# Fitting a helical minibinder to a bacterial GIY-YIG nuclease family protein

The target, a bacterial GIY-YIG nuclease family protein: MDRKEMIRQYKETPRPAGVFVVRHRPSGRSLLGSSPDAPAMLNRIRAQLRMRGHPNKELQRDWNGGGADQFDFEVVDLLDEFEGPDLDVAAELEELEAVWREELGVEGAASY

The starting design, a 93-residue minibinder: GLSIEELRELLEIVQEVKVFLIPIIFELAEEIEEAEENGDSEEEIEALKKELRAVKHAYRIAKVMEYRVQKKIAKLEGGGDEDEDEDEDEEED

In silico complex, binder last:
Amino acid sequence: MDRKEMIRQYKETPRPAGVFVVRHRPSGRSLLGSSPDAPAMLNRIRAQLRMRGHPNKELQRDWNGGGADQFDFEVVDLLDEFEGPDLDVAAELEELEAVWREELGVEGAASY
Amino acid sequence: GLSIEELRELLEIVQEVKVFLIPIIFELAEEIEEAEENGDSEEEIEALKKELRAVKHAYRIAKVMEYRVQKKIAKLEGGGDEDEDEDEDEEED
């Protein structure tokens, strides 16, 4: 891999802050959250579930019972670039997450 | 429910709304920055911040609407195959 390709790959691998969902298709329940690195958080959650170490007992129980093929892992939104260099990433993620949680109805019985 | 063609028209509208809101967000952010630099009153700055929050909220709702419409299109394209294949495959159902 030459230097040009290494630079291109570096520039093309952003650290996307965003909102993610772990959806259990049979029950209709979801875990919705946000992270400064949403893909990495989803990988972490998947690893925790495989190791039977995820802190949400109901999610872990459903994973243990039905297995990975019953779940969807998805990054549903990212913080946009027009947020600027003065961006408070944590505050903006919290607000973005709240909009997605409300609009997708991931609350109460529909939530883990 | 809406047809795939109607959903694609809706998707285009939602995407146009997103594009329309972006310059408004930038304009409000710039106005707030200028007001803070000029030492405008806290009341004036807070009013601008409320406007920015409202427009950002609308933009984010448009993003959720876009997601929902895209999912529905995907379901109809994939679900249409399942619903209209062997057991339920009737053109005029």

The site on the target mixes acidic side chains (Glu74, Asp77, Asp80, Glu83, Glu92, Glu95, Glu103) with hydrophobic ones (Val76, Phe82, Leu96, Val99, Trp100, Leu104). The binder's second helix lies across it. Lys56, Arg60, Lys63 and Lys71 form salt bridges, Tyr59 and Tyr67 combine packing with hydrogen bonding, and Val64 rests on target Trp100 and Glu103. From the binder's first helix, Ile25 and Phe26 reach target Phe82.

All structures and binding outcomes here come from computation, not experiment. Each candidate applies one or two swaps to the running best, and residues belong to the binder unless marked as the target's.

## Met65 to His and Glu90 to Ala

Swapping Met65 to His and Glu90 to Ala is predicted to strengthen binding. Met65, in the second helix, has no lasting target contact, whereas histidine grazes target Glu103. Position 90, in the third helix, stays off the interface, and Phe26 newly meets target Ile7. These small changes do not clearly explain the gain or assign it to either swap. Both are carried forward.

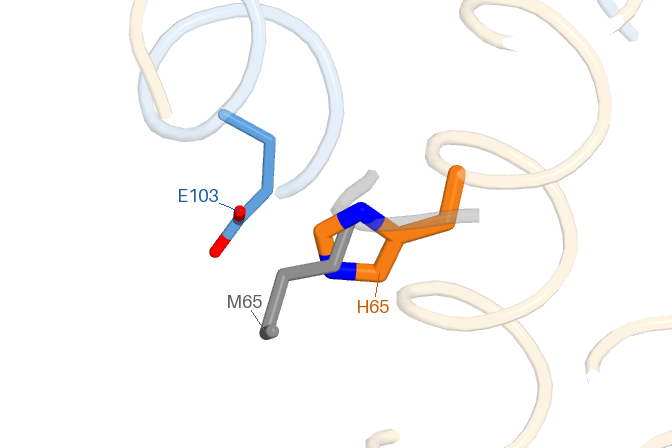
Met65 to His beside target Glu103, with the old side chain in gray, the new one in orange and the target residue in blue. These views use one predicted model apiece and draw its polar contacts as dashes; only those that persist from model to model count as bonds in the text.

## Val64 to Leu and Lys71 to Ser

With Val64 to Leu and Lys71 to Ser, predicted affinity is far lower. Val64 sits against target Trp100, Glu103 and Leu104, and Lys71 pairs with target Glu74, but the candidate cannot be placed reliably on the target. Crowding by the longer leucine, loss of the lysine's charge, or both could be responsible.

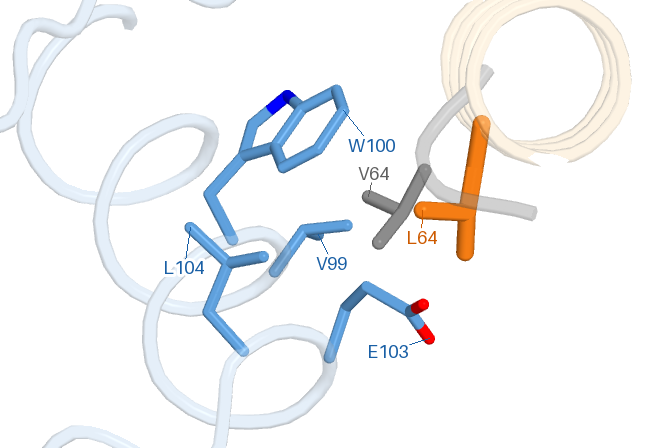
Val64 to Leu, with target Val99, Trp100, Glu103 and Leu104.

## Glu27 to Ser and Val64 to Trp

Glu27 to Ser with Val64 to Trp is expected to reduce affinity sharply. Again no dependable binding arrangement emerges. Glu27, in the first helix, has no regular partner on the target, so suspicion falls on position 64, where an indole ring probably cannot fit the space that holds valine.

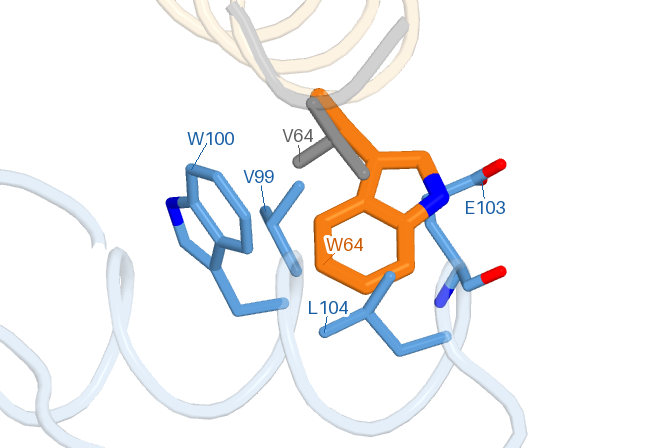
Val64 to Trp laid onto the earlier design's pose, with target Val99, Trp100, Glu103 and Leu104.

## Tyr59 to Leu and Asp93 to Lys

Changing Tyr59 to Leu and Asp93 to Lys is predicted to impair binding severely. The tyrosine's hydrogen bond to target Asp80 disappears, and leucine lies against target Tyr10 instead. The binder's first helix makes new contacts with target Ile7 and Tyr10, suggesting a rearranged interface edge. Terminal residue 93 engages nothing in either form, so removing the tyrosine is the likelier cause.

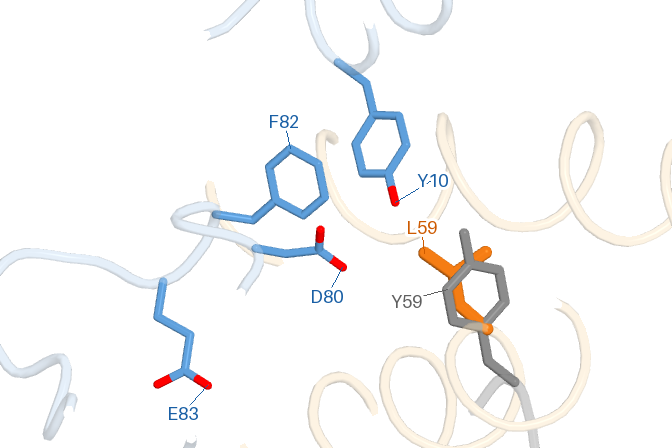
Tyr59 to Leu, with target Tyr10, Asp80, Phe82 and Glu83.

## Tyr59 to Trp and Ala90 to Ile

After Tyr59 to Trp and Ala90 to Ile, predicted affinity is lower. Tryptophan leans on target Asp80 and Phe82 but does not reproduce the hydrogen bond to Asp80, and Lys63 loses its salt bridge to the same aspartate. Position 90 remains clear of the target. The loss is milder than in the Leu59 candidate, which suggests that an aromatic ring does part of the job at 59 and the hydroxyl adds to it.

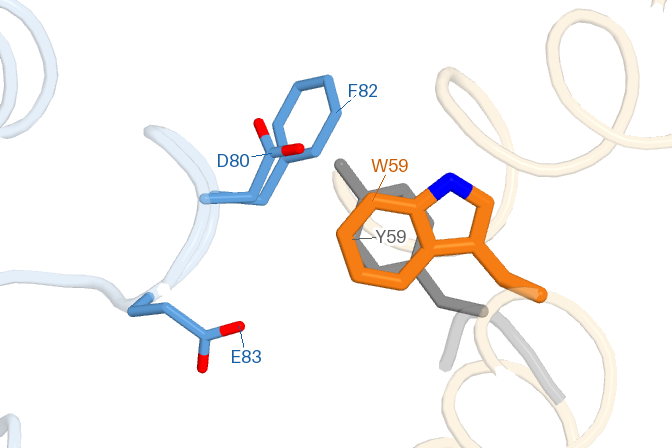
Tyr59 to Trp, with target Asp80, Phe82 and Glu83.

## Glu12 to Ala

The single swap of Glu12 to Ala leaves predicted affinity about where it was. This first-helix position has no lasting target partner with either side chain, so its charge seems to matter little. Elsewhere Phe26 parts from target Ile7 at no evident cost. The running best keeps its glutamate.

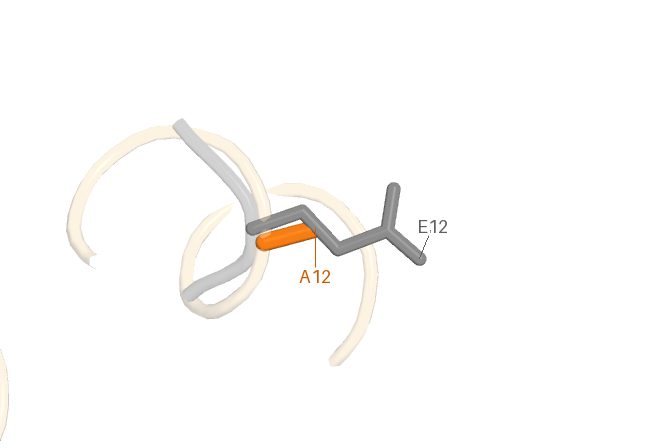
Glu12 to Ala, with no target residue near enough to be drawn.

## Glu27 to Gln and Arg60 to Phe

Together, Glu27 to Gln and Arg60 to Phe are predicted to weaken binding. Arg60 does two jobs on the second helix, pairing with target Glu92 and Glu95 while lying along target Leu96 and Val99. Phenylalanine keeps the hydrophobic contacts and touches Glu95, but cannot form salt bridges. A new hydrogen bond from Lys63 to the backbone of target Leu78 apparently does not compensate. Since position 27 stays unengaged, the likely cost is an apolar ring beside carboxylates that have lost their partner.

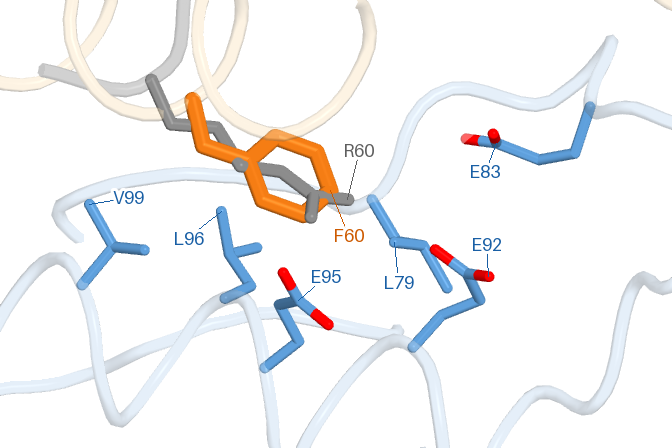
Arg60 to Phe, with target Leu79, Glu83, Glu92, Glu95, Leu96 and Val99.

## Phe26 to Tyr and Val64 to Pro

Combining Phe26 to Tyr with Val64 to Pro is expected to reduce affinity. Phe26 touches target Met6, Ile7 and Phe82, of which tyrosine retains only Phe82. Proline still meets target Trp100 and Glu103 but no longer reaches Leu104. Tyr59 also loses its hydrogen bond to target Asp80, and Arg60 its contact with target Val99. Proline lacks the backbone NH that a helix relies on and may distort this stretch, although the effects of the two swaps cannot be separated.

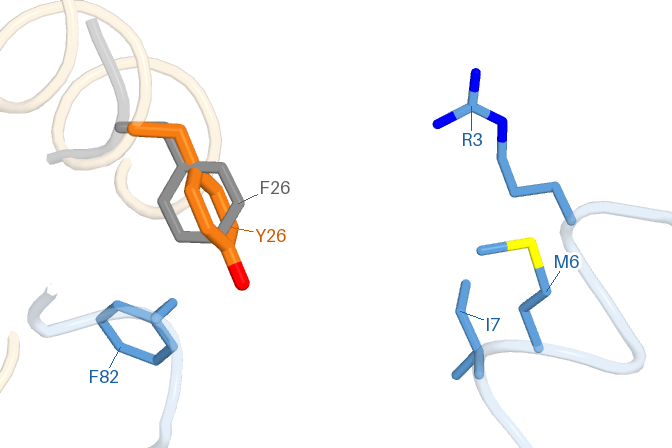
Phe26 to Tyr, with target Arg3, Met6, Ile7 and Phe82.

## Lys63 to Val and Ala90 to Val

With Lys63 to Val and Ala90 to Val, predicted binding is essentially unchanged. Lys63 bridges target Asp77 and Asp80, whereas valine only brushes target Asp77 and Trp100. Position 90 again meets nothing. The hydrogen bond from Tyr59 to target Asp80 goes too, so that bond alone is unlikely to account for the value of tyrosine at 59. The contacts do not explain why these losses cost so little. Neither swap is kept.

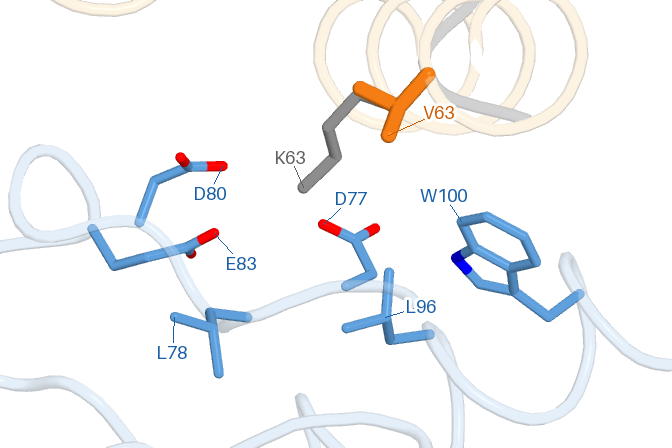
Lys63 to Val, with target Asp77, Leu78, Asp80, Glu83, Leu96 and Trp100.

## Ile25 to Val and Tyr67 to Phe

Swapping Ile25 to Val and Tyr67 to Phe is predicted to weaken binding greatly. Valine at 25 preserves the contact with target Phe82. Phenylalanine at 67 still lies against target Glu74, Val76 and Trp100, but it gives up the tyrosine's hydrogen bonds to target Arg23 and Glu74. The binder moves on the site, and both residue 67 and Val64 lose touch with target Leu104. The hydroxyl plausibly helps hold this end of the helix in place, though the shorter side chain at 25 may contribute to the loss.

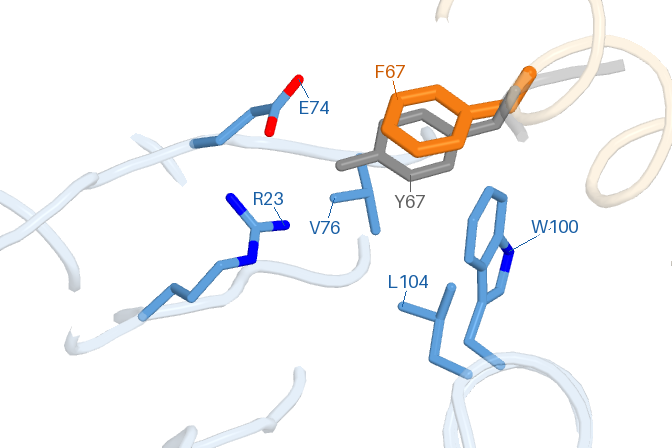
Tyr67 to Phe, with target Arg23, Glu74, Val76, Trp100 and Leu104.

## Ala29 to Leu

Ala29 to Leu makes no appreciable difference to predicted affinity. Alanine, on the first helix, has no regular target partner, while leucine just reaches target Arg3 and Phe82. That arginine also gains a backbone hydrogen bond with Phe26 and a contact with Glu30. Such additions at the rim appear to be worth little, and the running best stands.

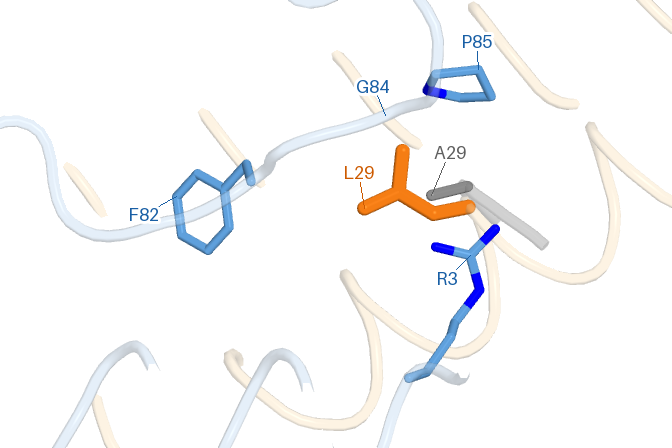
Ala29 to Leu, with target Arg3, Phe82, Gly84 and Pro85.

## Glu33 to Ile

Changing Glu33 to Ile is expected to leave affinity much the same. The glutamate, a turn further along the first helix, only skims target Pro85, and isoleucine finds no lasting partner. Phe26 again separates from target Ile7. Both lost contacts seem dispensable, and the swap is not carried forward.

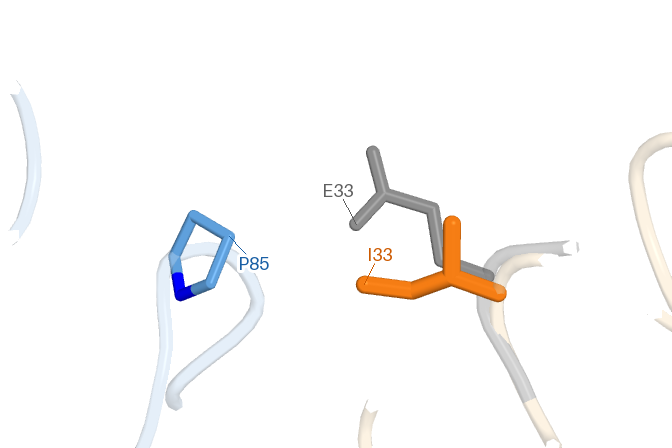
Glu33 to Ile, with target Pro85.

## Phe26 to Glu and Asp93 to Asn

For the candidate with Phe26 to Glu and Asp93 to Asn, predicted affinity is about level with the running best. Glutamate gives up all of the ring's contacts with target Met6, Ile7 and Phe82, and the terminal residue remains unengaged. Although Phe26 looks like a hydrophobic anchor, this result suggests that its net contribution is small. Neither swap is retained.

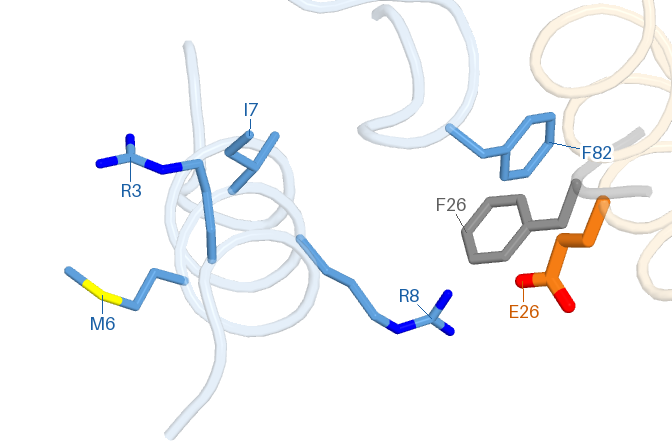
Phe26 to Glu, with target Arg3, Met6, Ile7, Arg8 and Phe82.

## Val64 to Arg

On its own, Val64 to Arg is predicted to impair binding severely. Valine fits against target Trp100, Glu103 and Leu104, but with arginine the binder has no reliable placement. A positive charge might seem a good match for Glu103, yet the long side chain probably has no room between the two proteins. This candidate isolates position 64 and agrees with the results for the leucine and tryptophan candidates.

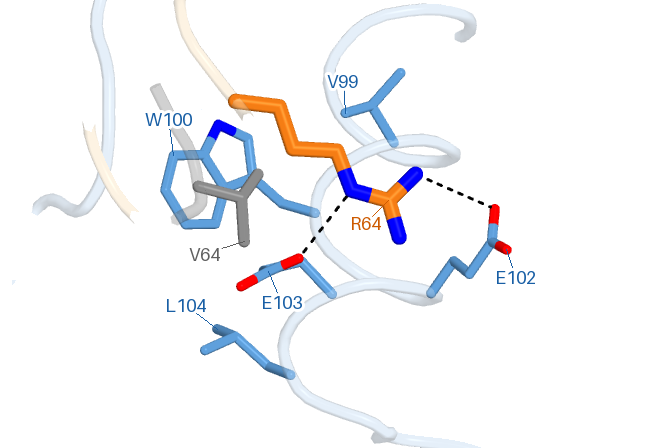
Val64 to Arg, with target Val99, Trp100, Glu102, Glu103 and Leu104.

## Arg60 to Tyr and Asp93 to Ser

Arg60 to Tyr with Asp93 to Ser has little effect on predicted binding. The salt bridges to target Glu92 and Glu95 go, but tyrosine hydrogen-bonds to Glu92 and lies against target Glu95, Leu96 and Val99. Nearby, Lys56 gains packing against Glu92, while residue 93 stays off the target. Comparison with the Phe60 candidate suggests that this spot needs hydrophobic bulk with a polar tip, which need not be charged. The running best keeps Arg60 and Asp93.

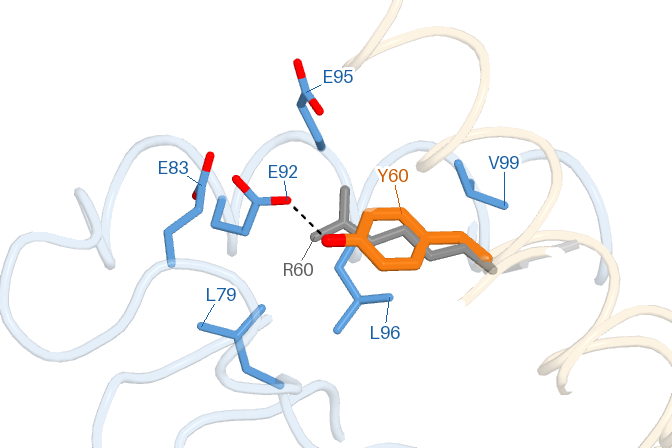
Arg60 to Tyr, with target Leu79, Glu83, Glu92, Glu95, Leu96 and Val99.

## Phe26 to Lys

The swap of Phe26 to Lys is expected to enhance affinity. Lysine stays against target Phe82, lets go of target Met6 and Ile7, and forms no salt bridge, so direct contacts do not explain the gain. One possibility is that its aliphatic stem supplies enough packing while its charge suits the acidic site, especially on a binder that is itself rich in acids. Charge is unlikely to be the whole explanation, since glutamate here brings no clear penalty. Lys26 joins the running best.

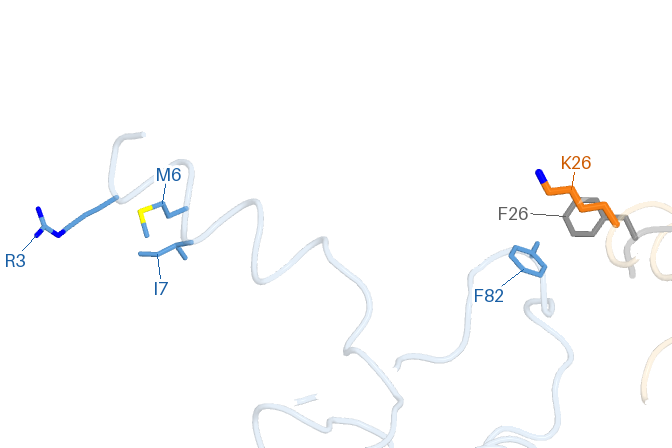
Phe26 to Lys, with target Arg3, Met6, Ile7 and Phe82.

## Ile61 to Val and Asp89 to Phe

With Ile61 to Val and Asp89 to Phe, predicted affinity is higher. Ile61, on the second helix, only grazes target Val99 and Glu103, whereas valine settles against Glu103. Lys71 also ceases to sit near the like charge of target Arg23. Position 89, in the third helix, has no lasting target contact in either form. A closer fit at 61 or one less negative charge facing an acidic target could each help, and neither swap can be credited alone. Both are carried forward.

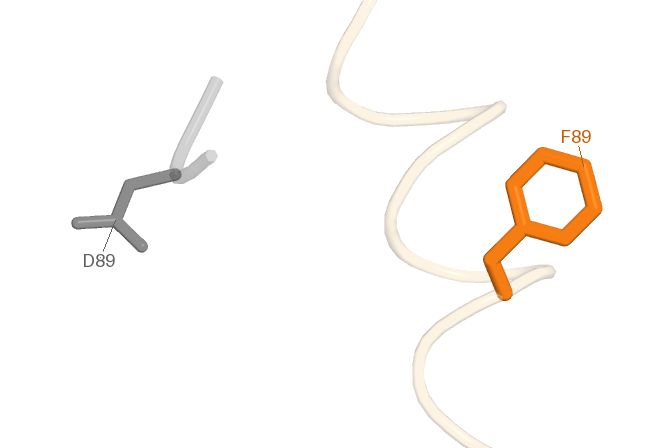
Asp89 to Phe, with the old binder laid onto the new pose and no target residue near enough to be drawn.

## Tyr67 to His

Tyr67 to His is predicted to weaken binding by a wide margin. Histidine keeps a hydrogen bond to target Glu74 and a contact with target Trp100, but loses the tyrosine's packing against target Glu74, Val76 and Leu104. The hydrogen bond appears insufficient when a smaller, more polar ring covers less of this hydrophobic patch.

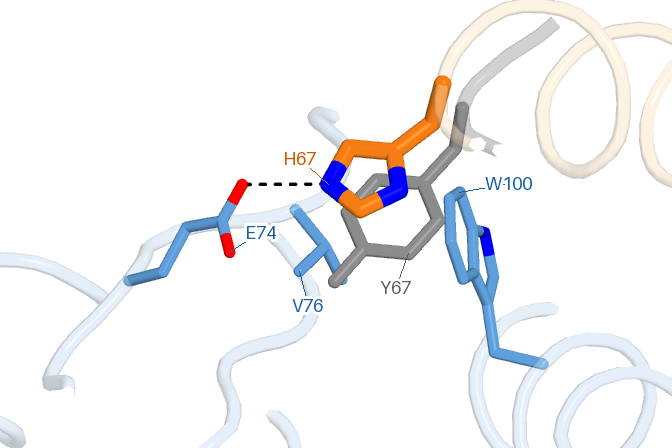
Tyr67 to His, with the old binder laid onto the new pose beside target Glu74, Val76 and Trp100.

## Tyr67 to Asn

After Tyr67 to Asn, predicted affinity is far lower. Of the tyrosine's partners, asparagine retains only target Trp100, and the binder shifts on the site. Arg60, Val64 and Arg68 pick up contacts with target Glu95, Val99 and Trp100 respectively, while Lys56, Tyr59 and Arg60 each lose an interaction with target Glu83. Removing the ring seems to unsettle the helix several turns away. The running best keeps Tyr67.

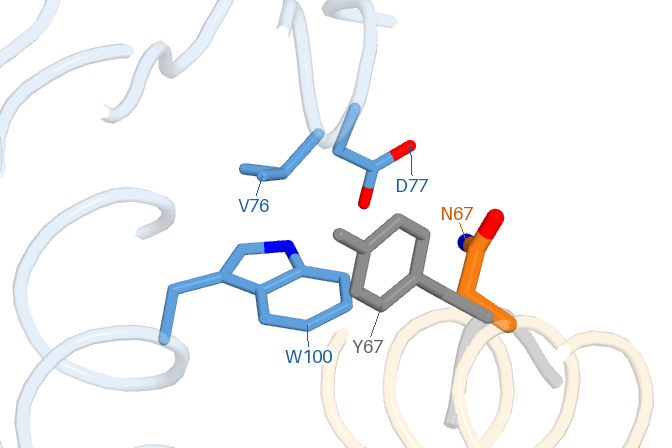
Tyr67 to Asn, with the old binder laid onto the new pose beside target Val76, Asp77 and Trp100.

## The resulting design

The best design overall: GLSIEELRELLEIVQEVKVFLIPIIKELAEEIEEAEENGDSEEEIEALKKELRAVKHAYRVAKVHEYRVQKKIAKLEGGGDEDEDEDEFAEED

It carries Phe26 to Lys, Ile61 to Val, Met65 to His, Asp89 to Phe and Glu90 to Ala. Its predicted affinity is far higher than that of the starting design, and its interface is modelled with confidence. All the original contact residues of the second helix are preserved, and the retained swaps lie beside them or away from the target.

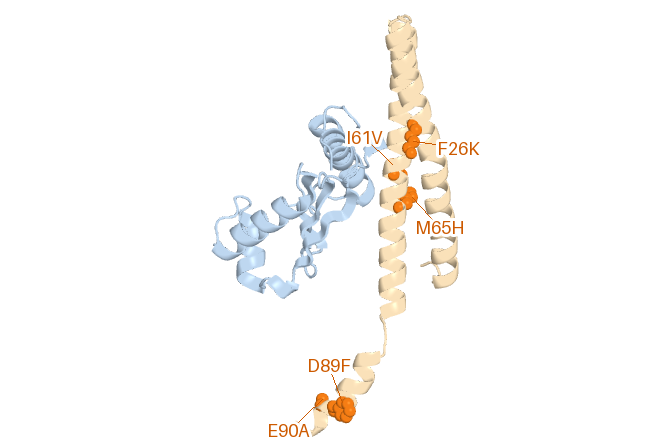
The whole final complex, with the target in pale blue, the binder in pale orange and the side chains that differ from the start as orange spheres.

## What this target wants from a binder

The predictions favor a helix that presents Tyr59, Val64 and Tyr67. Position 64 needs a compact hydrophobic side chain against target Trp100, Glu103 and Leu104. Position 67 appears to need both a ring broad enough to cover target Val76, Trp100 and Leu104 and a hydroxyl for target Glu74. At 59, beside target Asp80 and Phe82, tyrosine is favored over tryptophan and especially leucine, although neither alternative is tested alone.

Around this core, Lys56, Arg60, Lys63 and Lys71 meet the target's acids. Position 60 is best served by a side chain that both covers target Leu96 and Val99 and offers a polar group to target Glu92, as arginine and tyrosine do. The charge at 63 seems dispensable. At the edge, Ile22, Ile25 and Lys26 gather around target Phe82, with lysine preferred to phenylalanine at 26.

The predictions argue against larger residues or proline at 64, against replacing either tyrosine, and against a purely apolar ring at 60. They favor leaving that core intact and adjusting the positions around it.